Designing a minibinder for the FHA-like domain of mouse APLF

The target is the FHA-like domain of mouse aprataxin and PNK-like factor (APLF). Its site consists mostly of loops and presents both basic and hydrophobic side chains to a 68-residue minibinder. All structures and binding effects described here are computed predictions, and none has been measured.

Target sequence: MPSDFFLQPLDGGPRVPVGPGQTVIGRGPLLGITDKRVSRRHAILEVVDSQLRIKPIHRNPCFYQSSEKSQHSPMETQVWSQLHPGDSFSLLLDKYAFRVFSAESEVE

Starting binder: RYYEIYVTFDEDGAVRLDIQLDDGNYFRLYARIPDSDSSESAEEKIEKKLKKIAKKIMKKLGYKPKDD

In silico complex, binder last:
Amino acid sequence: MPSDFFLQPLDGGPRVPVGPGQTVIGRGPLLGITDKRVSRRHAILEVVDSQLRIKPIHRNPCFYQSSEKSQHSPMETQVWSQLHPGDSFSLLLDKYAFRVFSAESEVE
Amino acid sequence: RYYEIYVTFDEDGAVRLDIQLDDGNYFRLYARIPDSDSSESAEEKIEKKLKKIAKKIMKKLGYKPKDD
Repeated sequence: MPSDFFLQPLDGGPRVPVGPGQTVIGRGPLLGITDKRVSRRHAILEVVDSQLRIKPIHRNPCFYQSSEKSQHSPMETQVWSQLHPGDSFSLLLDKYAFRVFSAESEVE
Repeated sequence: RYYEIYVTFDEDGAVRLDIQLDDGNYFRLYARIPDSDSSESAEEKIEKKLKKIAKKIMKKLGYKPKDD
């Protein structure tokens, strides 16, 4: 099943493909996260019409950083935000950050 | 000089408040919600209390909040 998008952990781990439709992310084997500050249902990723967006669904916020800025900002919970290739998001303020890649913008 | 406050809850009832400064430094405060009281109301109550304490300290140190 081909993936339009991948997540690159900024700590140097392997890329994680994001399949079509909705994918619940958080604590668990998909991202290799065991930290109890990250919920098992922390955010939802959605791939529709070759676009990737994220909706935080837990009380603990996710953070967003565009490829053009050095600072990150908290995302509003229960609100979809689009992720463009080159953007990053994190599940905690200081940990579990991922860079977004698309199949068209593959960078190695 | 500016600061931002973030609160993180862990599944075991620990609460972490981060005061992020615009120079990359930070302060971190910890509290705990008892295991027998992990309701959303308890989380909201402790978050408000911790934020109030943090804002008071940062104001005395001469910092402004980055946004409300």

Initially, the binder's first strand runs past target Phe63, Asn60 and Arg37, and the acidic loop after it pairs with target Arg27, Lys36 and Arg40. The next two strands meet target Leu93 and Asp94, while the helix faces target Arg59. Each step edits the running best, beginning with this design, and every edited residue belongs to the binder.

Step 1. Leucine in place of Thr8, aspartate in place of Glu11 and tyrosine in place of both Arg16 and Asp18 are expected to reduce affinity. No reliable pose emerges. Glu11 originally forms salt bridges with target Arg27 and Arg40, and Arg16 with target Asp94. A shorter acid and an uncharged ring may disrupt these pairings.

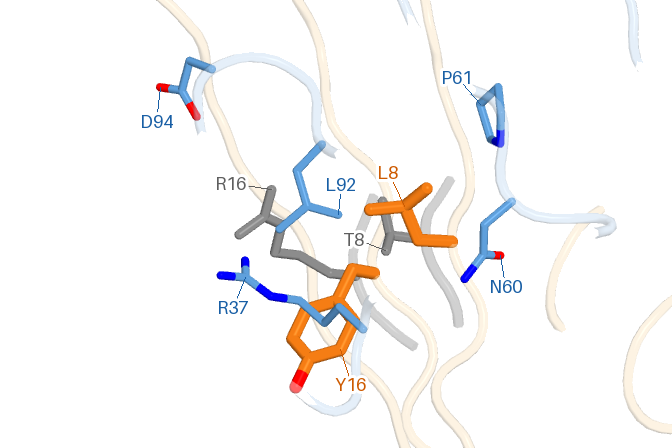
Leucine in place of Thr8 and tyrosine in place of Arg16 near target Arg37, Asn60 and Asp94, with old side chains gray, new ones orange and target residues blue. Only one of the repeated predictions is pictured each time, with dashes for its possible hydrogen bonds; the discussion ignores those that don't recur across predictions.

Step 2. With valine in place of both Tyr6 and Thr8, affinity is expected to fall. Tyr6, on the first strand, rests against target Phe63, Pro74 and Leu93. Valine may be too small to cover this hydrophobic patch, although the variant cannot be placed with confidence.

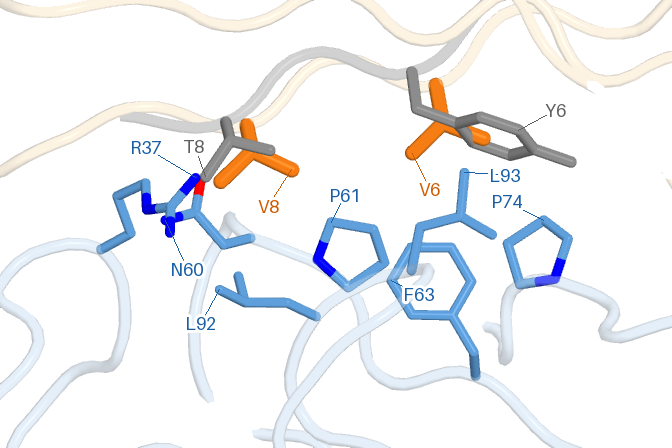
Valine in place of Tyr6 and Thr8, with target Arg37, Asn60, Phe63, Pro74 and Leu93.

Step 3. Leucine in place of Gln20 is expected to enhance affinity, and the edit is carried forward. On the second strand, glutamine only grazes target Leu93, and leucine makes no consistent target contact, so the contacts do not explain the gain.

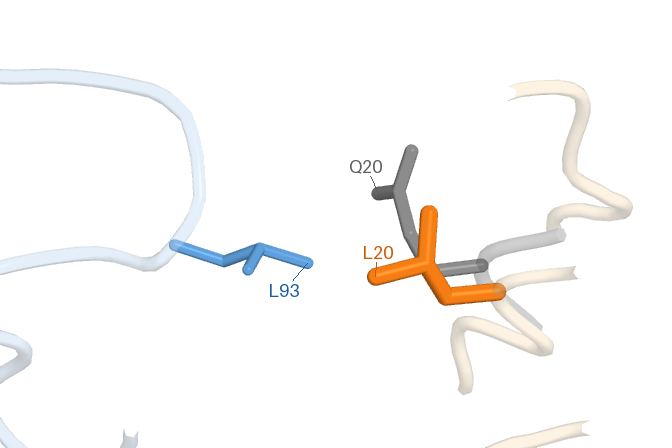
Leucine in place of Gln20, with target Leu93.

Step 4. Alanine in place of Glu47 and methionine in place of Lys51, both on the helix, are expected to reduce affinity greatly. Alanine cannot keep the salt bridge from Glu47 to target Arg59, while Lys51 has no lasting target contact to lose. Without a dependable pose, the responsible edit is unclear.

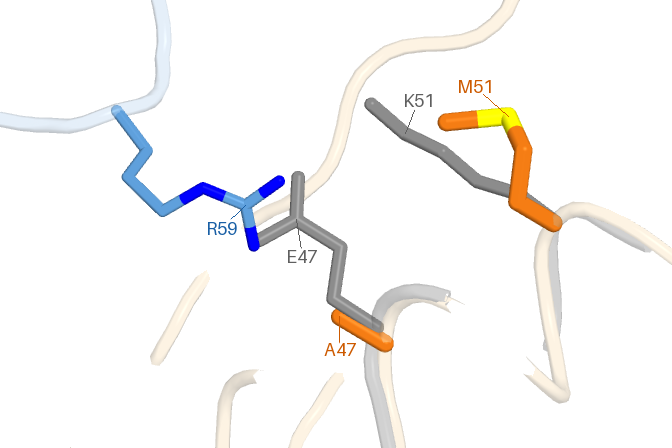
Alanine in place of Glu47 and methionine in place of Lys51, with target Arg59 and the old binder overlaid on the new pose.

Step 5. Valine in place of Thr8 and phenylalanine in place of Asp18 bring a large drop in expected affinity. Thr8 lies against target Arg37 and Asn60, and Asp18 against target Leu93. A bulky ring at position 18 may fit poorly despite its hydrophobic neighbor, but the new geometry is uncertain.

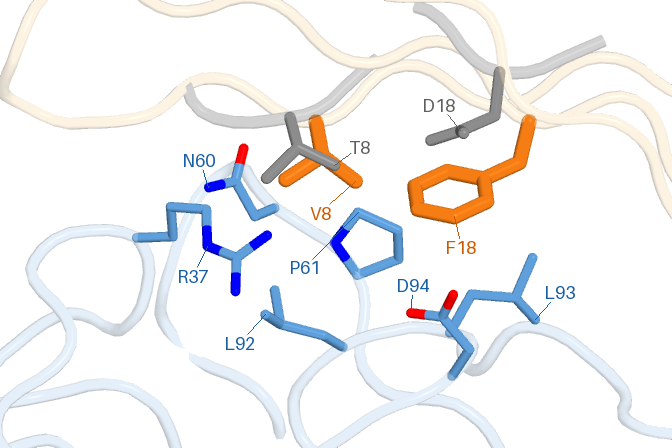
Valine in place of Thr8 and phenylalanine in place of Asp18, with target Arg37, Asn60 and Leu93.

Step 6. Valine in place of Thr8, tyrosine in place of Arg16, lysine in place of Arg32 and alanine in place of Glu47 are together expected to reduce affinity. The edits remove the charges that pair Arg16 with target Asp94 and Glu47 with target Arg59. This may contribute, but there is no trustworthy pose to confirm it.

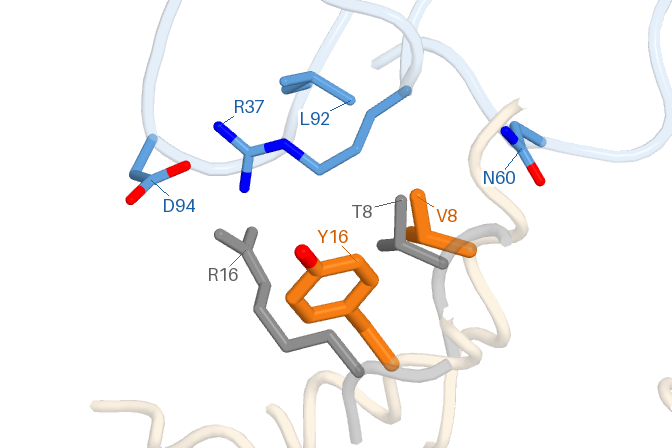
Valine in place of Thr8 and tyrosine in place of Arg16, with target Arg37, Asn60 and Asp94.

Step 7. With valine in place of Thr8 and phenylalanine in place of Tyr26, expected affinity declines. Val8 still touches target Arg37 and Asn60, and Phe26, on the third strand, newly reaches target Leu93 and Asp94. However, binder Arg16 loses its salt bridge to Asp94, and binder Glu43 its packing against target Arg59. These losses may outweigh the added contacts.

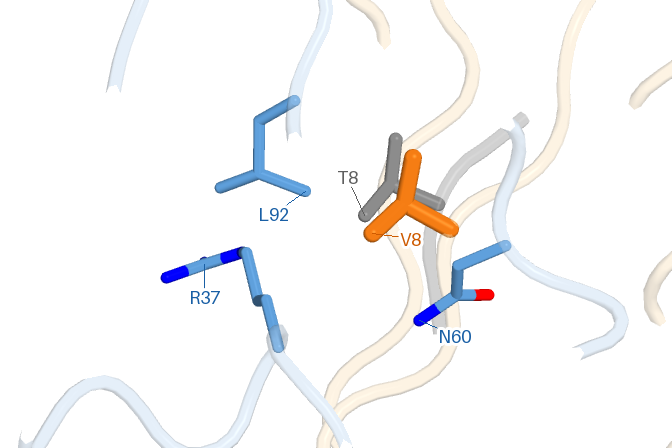
Valine in place of Thr8, with target Arg37, Asn60 and Leu92.

Step 8. Asparagine in place of Thr8, aspartate in place of Phe9, threonine in place of Asp12 and lysine in place of Arg28 are expected to reduce affinity sharply. The variant has no convincing pose. In the running best, Phe9 leans on target Arg59 and makes a backbone hydrogen bond to target Asn60, while Asp12 pairs with target Lys36. Losing the ring and that salt bridge plausibly loosens the first strand and its loop.

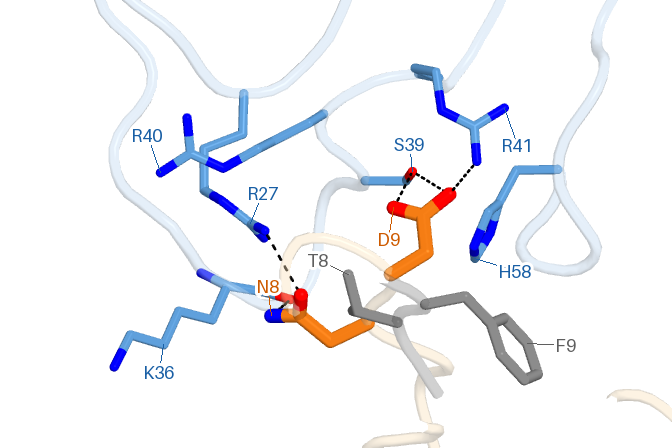
Aspartate in place of Phe9 and asparagine in place of Thr8, with target Arg27, Lys36 and His58 and the old binder overlaid on the new pose.

Step 9. Isoleucine in place of Tyr6 and tryptophan in place of Glu47 are expected to enhance affinity, and both enter the running best. Ile6 leaves target Leu93 but stays on Phe63 and Pro74. Trp47 has no stable target contact, so the former salt bridge to target Arg59 appears dispensable. Binder Glu4 and Arg16 gain packing against target Pro74 and Arg37, respectively, and binder Asp22 gains a backbone hydrogen bond to target Gln71. The sheet may sit better, though neither edit can be credited alone.

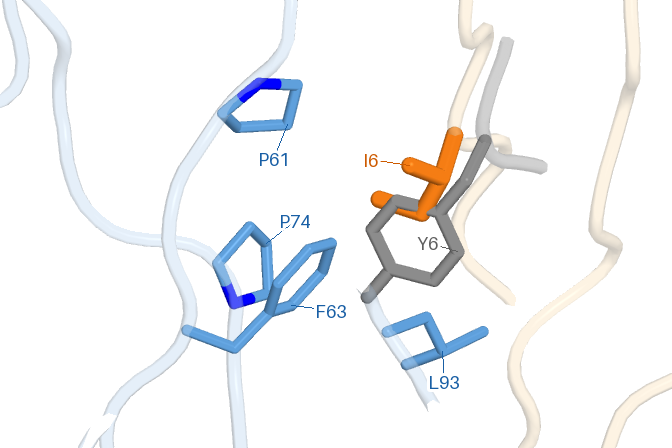
Isoleucine in place of Tyr6, with target Pro61, Phe63, Pro74 and Leu93.

Step 10. Applied to the new running best, valine in place of Thr8 and phenylalanine in place of Tyr26 are expected to reduce affinity substantially. Tyr26 by now lies against target Leu93 and Asp94 and hydrogen-bonds to the latter. Removing its hydroxyl may cost that bond, although the variant's placement is unreliable.

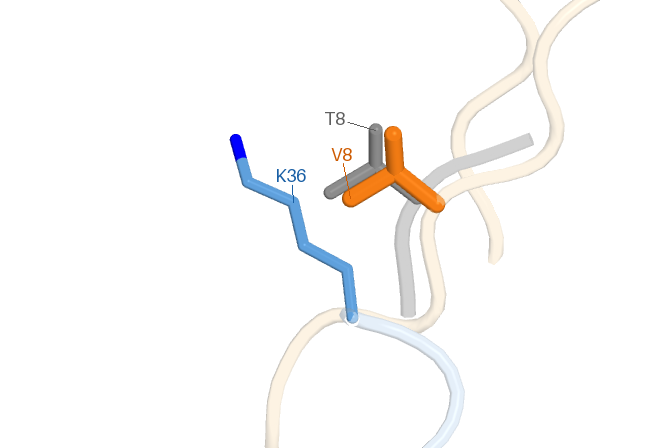
Valine in place of Thr8, with target Lys36 and the old binder overlaid on the new pose.

Step 11. Glutamine in place of Glu4, phenylalanine in place of Ile6, valine in place of Thr8 and lysine in place of Arg28 leave expected affinity essentially unchanged, and are not kept. Val8 retains the contacts of threonine, Lys28 preserves the salt bridge to target Asp94, and Phe6 adds contact with target Pro61. Meanwhile, Gln4 only brushes target Pro74, and binder Tyr26 loses its hydrogen bond. Gains and losses may cancel.

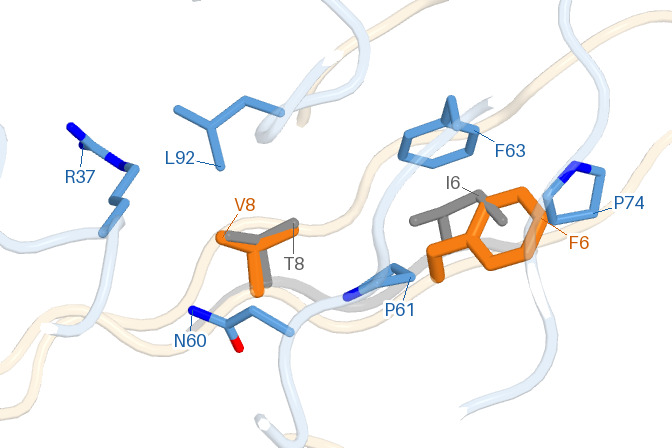
Phenylalanine in place of Ile6 and valine in place of Thr8, with target Arg37, Pro61, Phe63 and Pro74.

Step 12. Valine in place of Thr8, glutamine in place of Arg16, phenylalanine in place of Tyr26 and asparagine in place of Asp67 are expected to enhance affinity greatly. All are carried forward. Only Gln16 and Asn67 distinguish this variant from that of step 10, and position 67 has no persistent target contact, making Gln16 the likelier cause. Arg16 pairs with target Asp94 but also holds a positive charge near target Arg37. Neutral glutamine gives up the salt bridge and hydrogen-bonds to Arg37, probably relieving repulsion, although binder Arg28 now lies near that arginine.

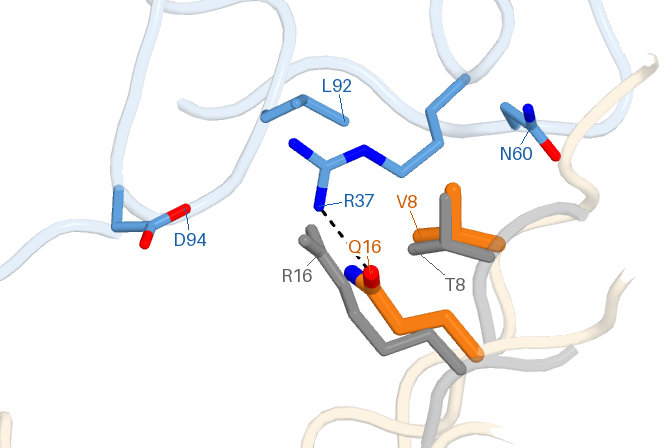
Valine in place of Thr8 and glutamine in place of Arg16, with target Arg37, Asn60 and Asp94.

Step 13. Leucine in place of Ile6 and lysine in place of Leu20 lower the expected affinity. Ile6 at this stage touches target Pro61 and Phe63, whereas Leu6 touches Phe63 and Pro74. Lys20 keeps the contact that Leu20 now makes with target Leu93, but brings a charge to a hydrophobic surface. Either the altered branching or the charge could be responsible.

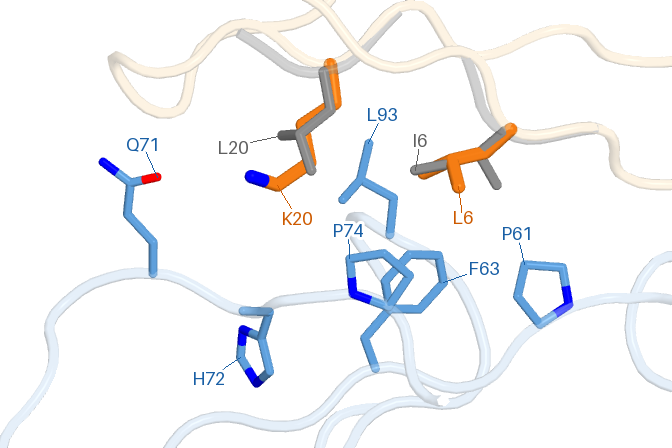
Leucine in place of Ile6 and lysine in place of Leu20, with target Pro61, Phe63, Pro74 and Leu93.

Step 14. With proline in place of Val7 and alanine in place of Leu21, Ile46 and Trp47, affinity is expected to fall steeply. The replaced residues have little or no target contact, yet binder Glu4, Asp12 and Leu20 lose their packing against target Pro74, Lys36 and Leu93, respectively. A proline within a strand and smaller hydrophobic side chains may disturb the fold that supports the interface.

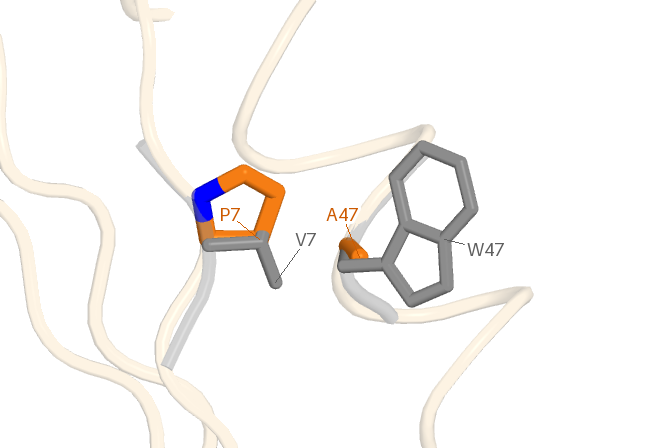
Proline in place of Val7 and alanine in place of Trp47, with no target residue near enough to show.

Step 15. Valine in place of Glu4 is expected to reduce affinity. Glutamate rests against target Pro74, whereas valine has no regular target contact, which suggests that reach matters more than hydrophobicity here.

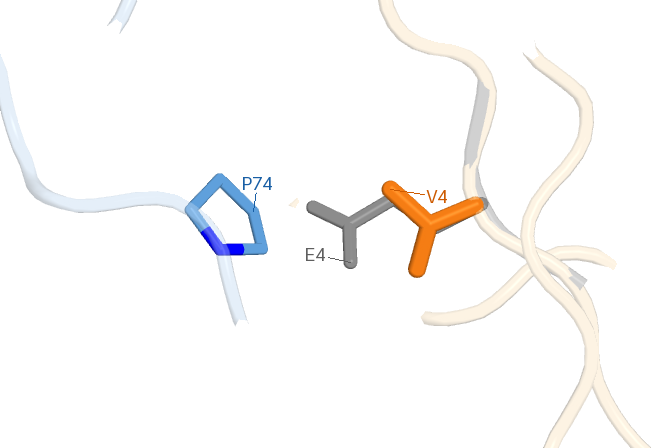
Valine in place of Glu4, with target Pro74.

The best design overall comes from step 12, with a predicted affinity far above that of the start and a confidently modelled interface. It carries Ile6, Val8, Gln16, Leu20, Phe26, Trp47 and Asn67.

Final binder: RYYEIIVVFDEDGAVQLDILLDDGNFFRLYARIPDSDSSESAEEKIWKKLKKIAKKIMKKLGYKPKND

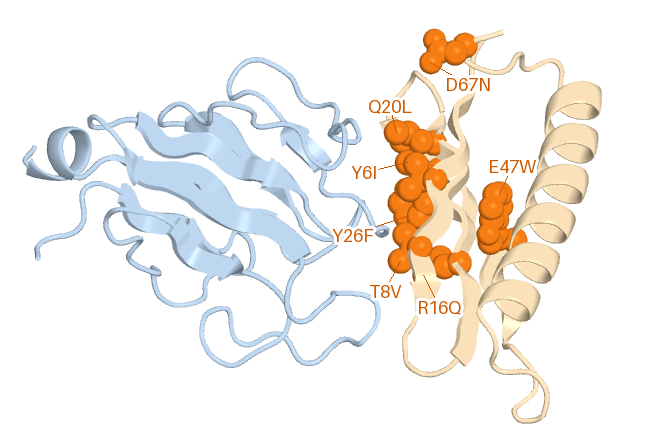
The final complex, with the target pale blue, the binder pale orange and side chains that differ from the start as orange spheres.

The predictions favor a binder whose first strand offers a long side chain at position 4 to target Pro74, isoleucine at 6 to target Pro61 and Phe63, and a compact residue at 8 to target Arg37. The best design also keeps aromatic Phe9 against target Arg59, and acids at 11, 12 and 43 opposite target Arg27, Lys36 and Arg59. Around target Leu93 and Asp94, the favored arrangement is small Asp18, hydrophobic Leu20, a ring at 26 and a positive charge at 28.

Position 16 appears best served by a neutral, flexible hydrogen-bonding partner for target Arg37, and Val8 and Phe26 improve the prediction only alongside Gln16 and Asn67. The predictions disfavor valine at 4 and, on the less direct evidence of combined edits, valine at 6, rings at 16 or 18, lysine at 20, shortening or removing the loop's acids, and changes likely to loosen the binder's fold.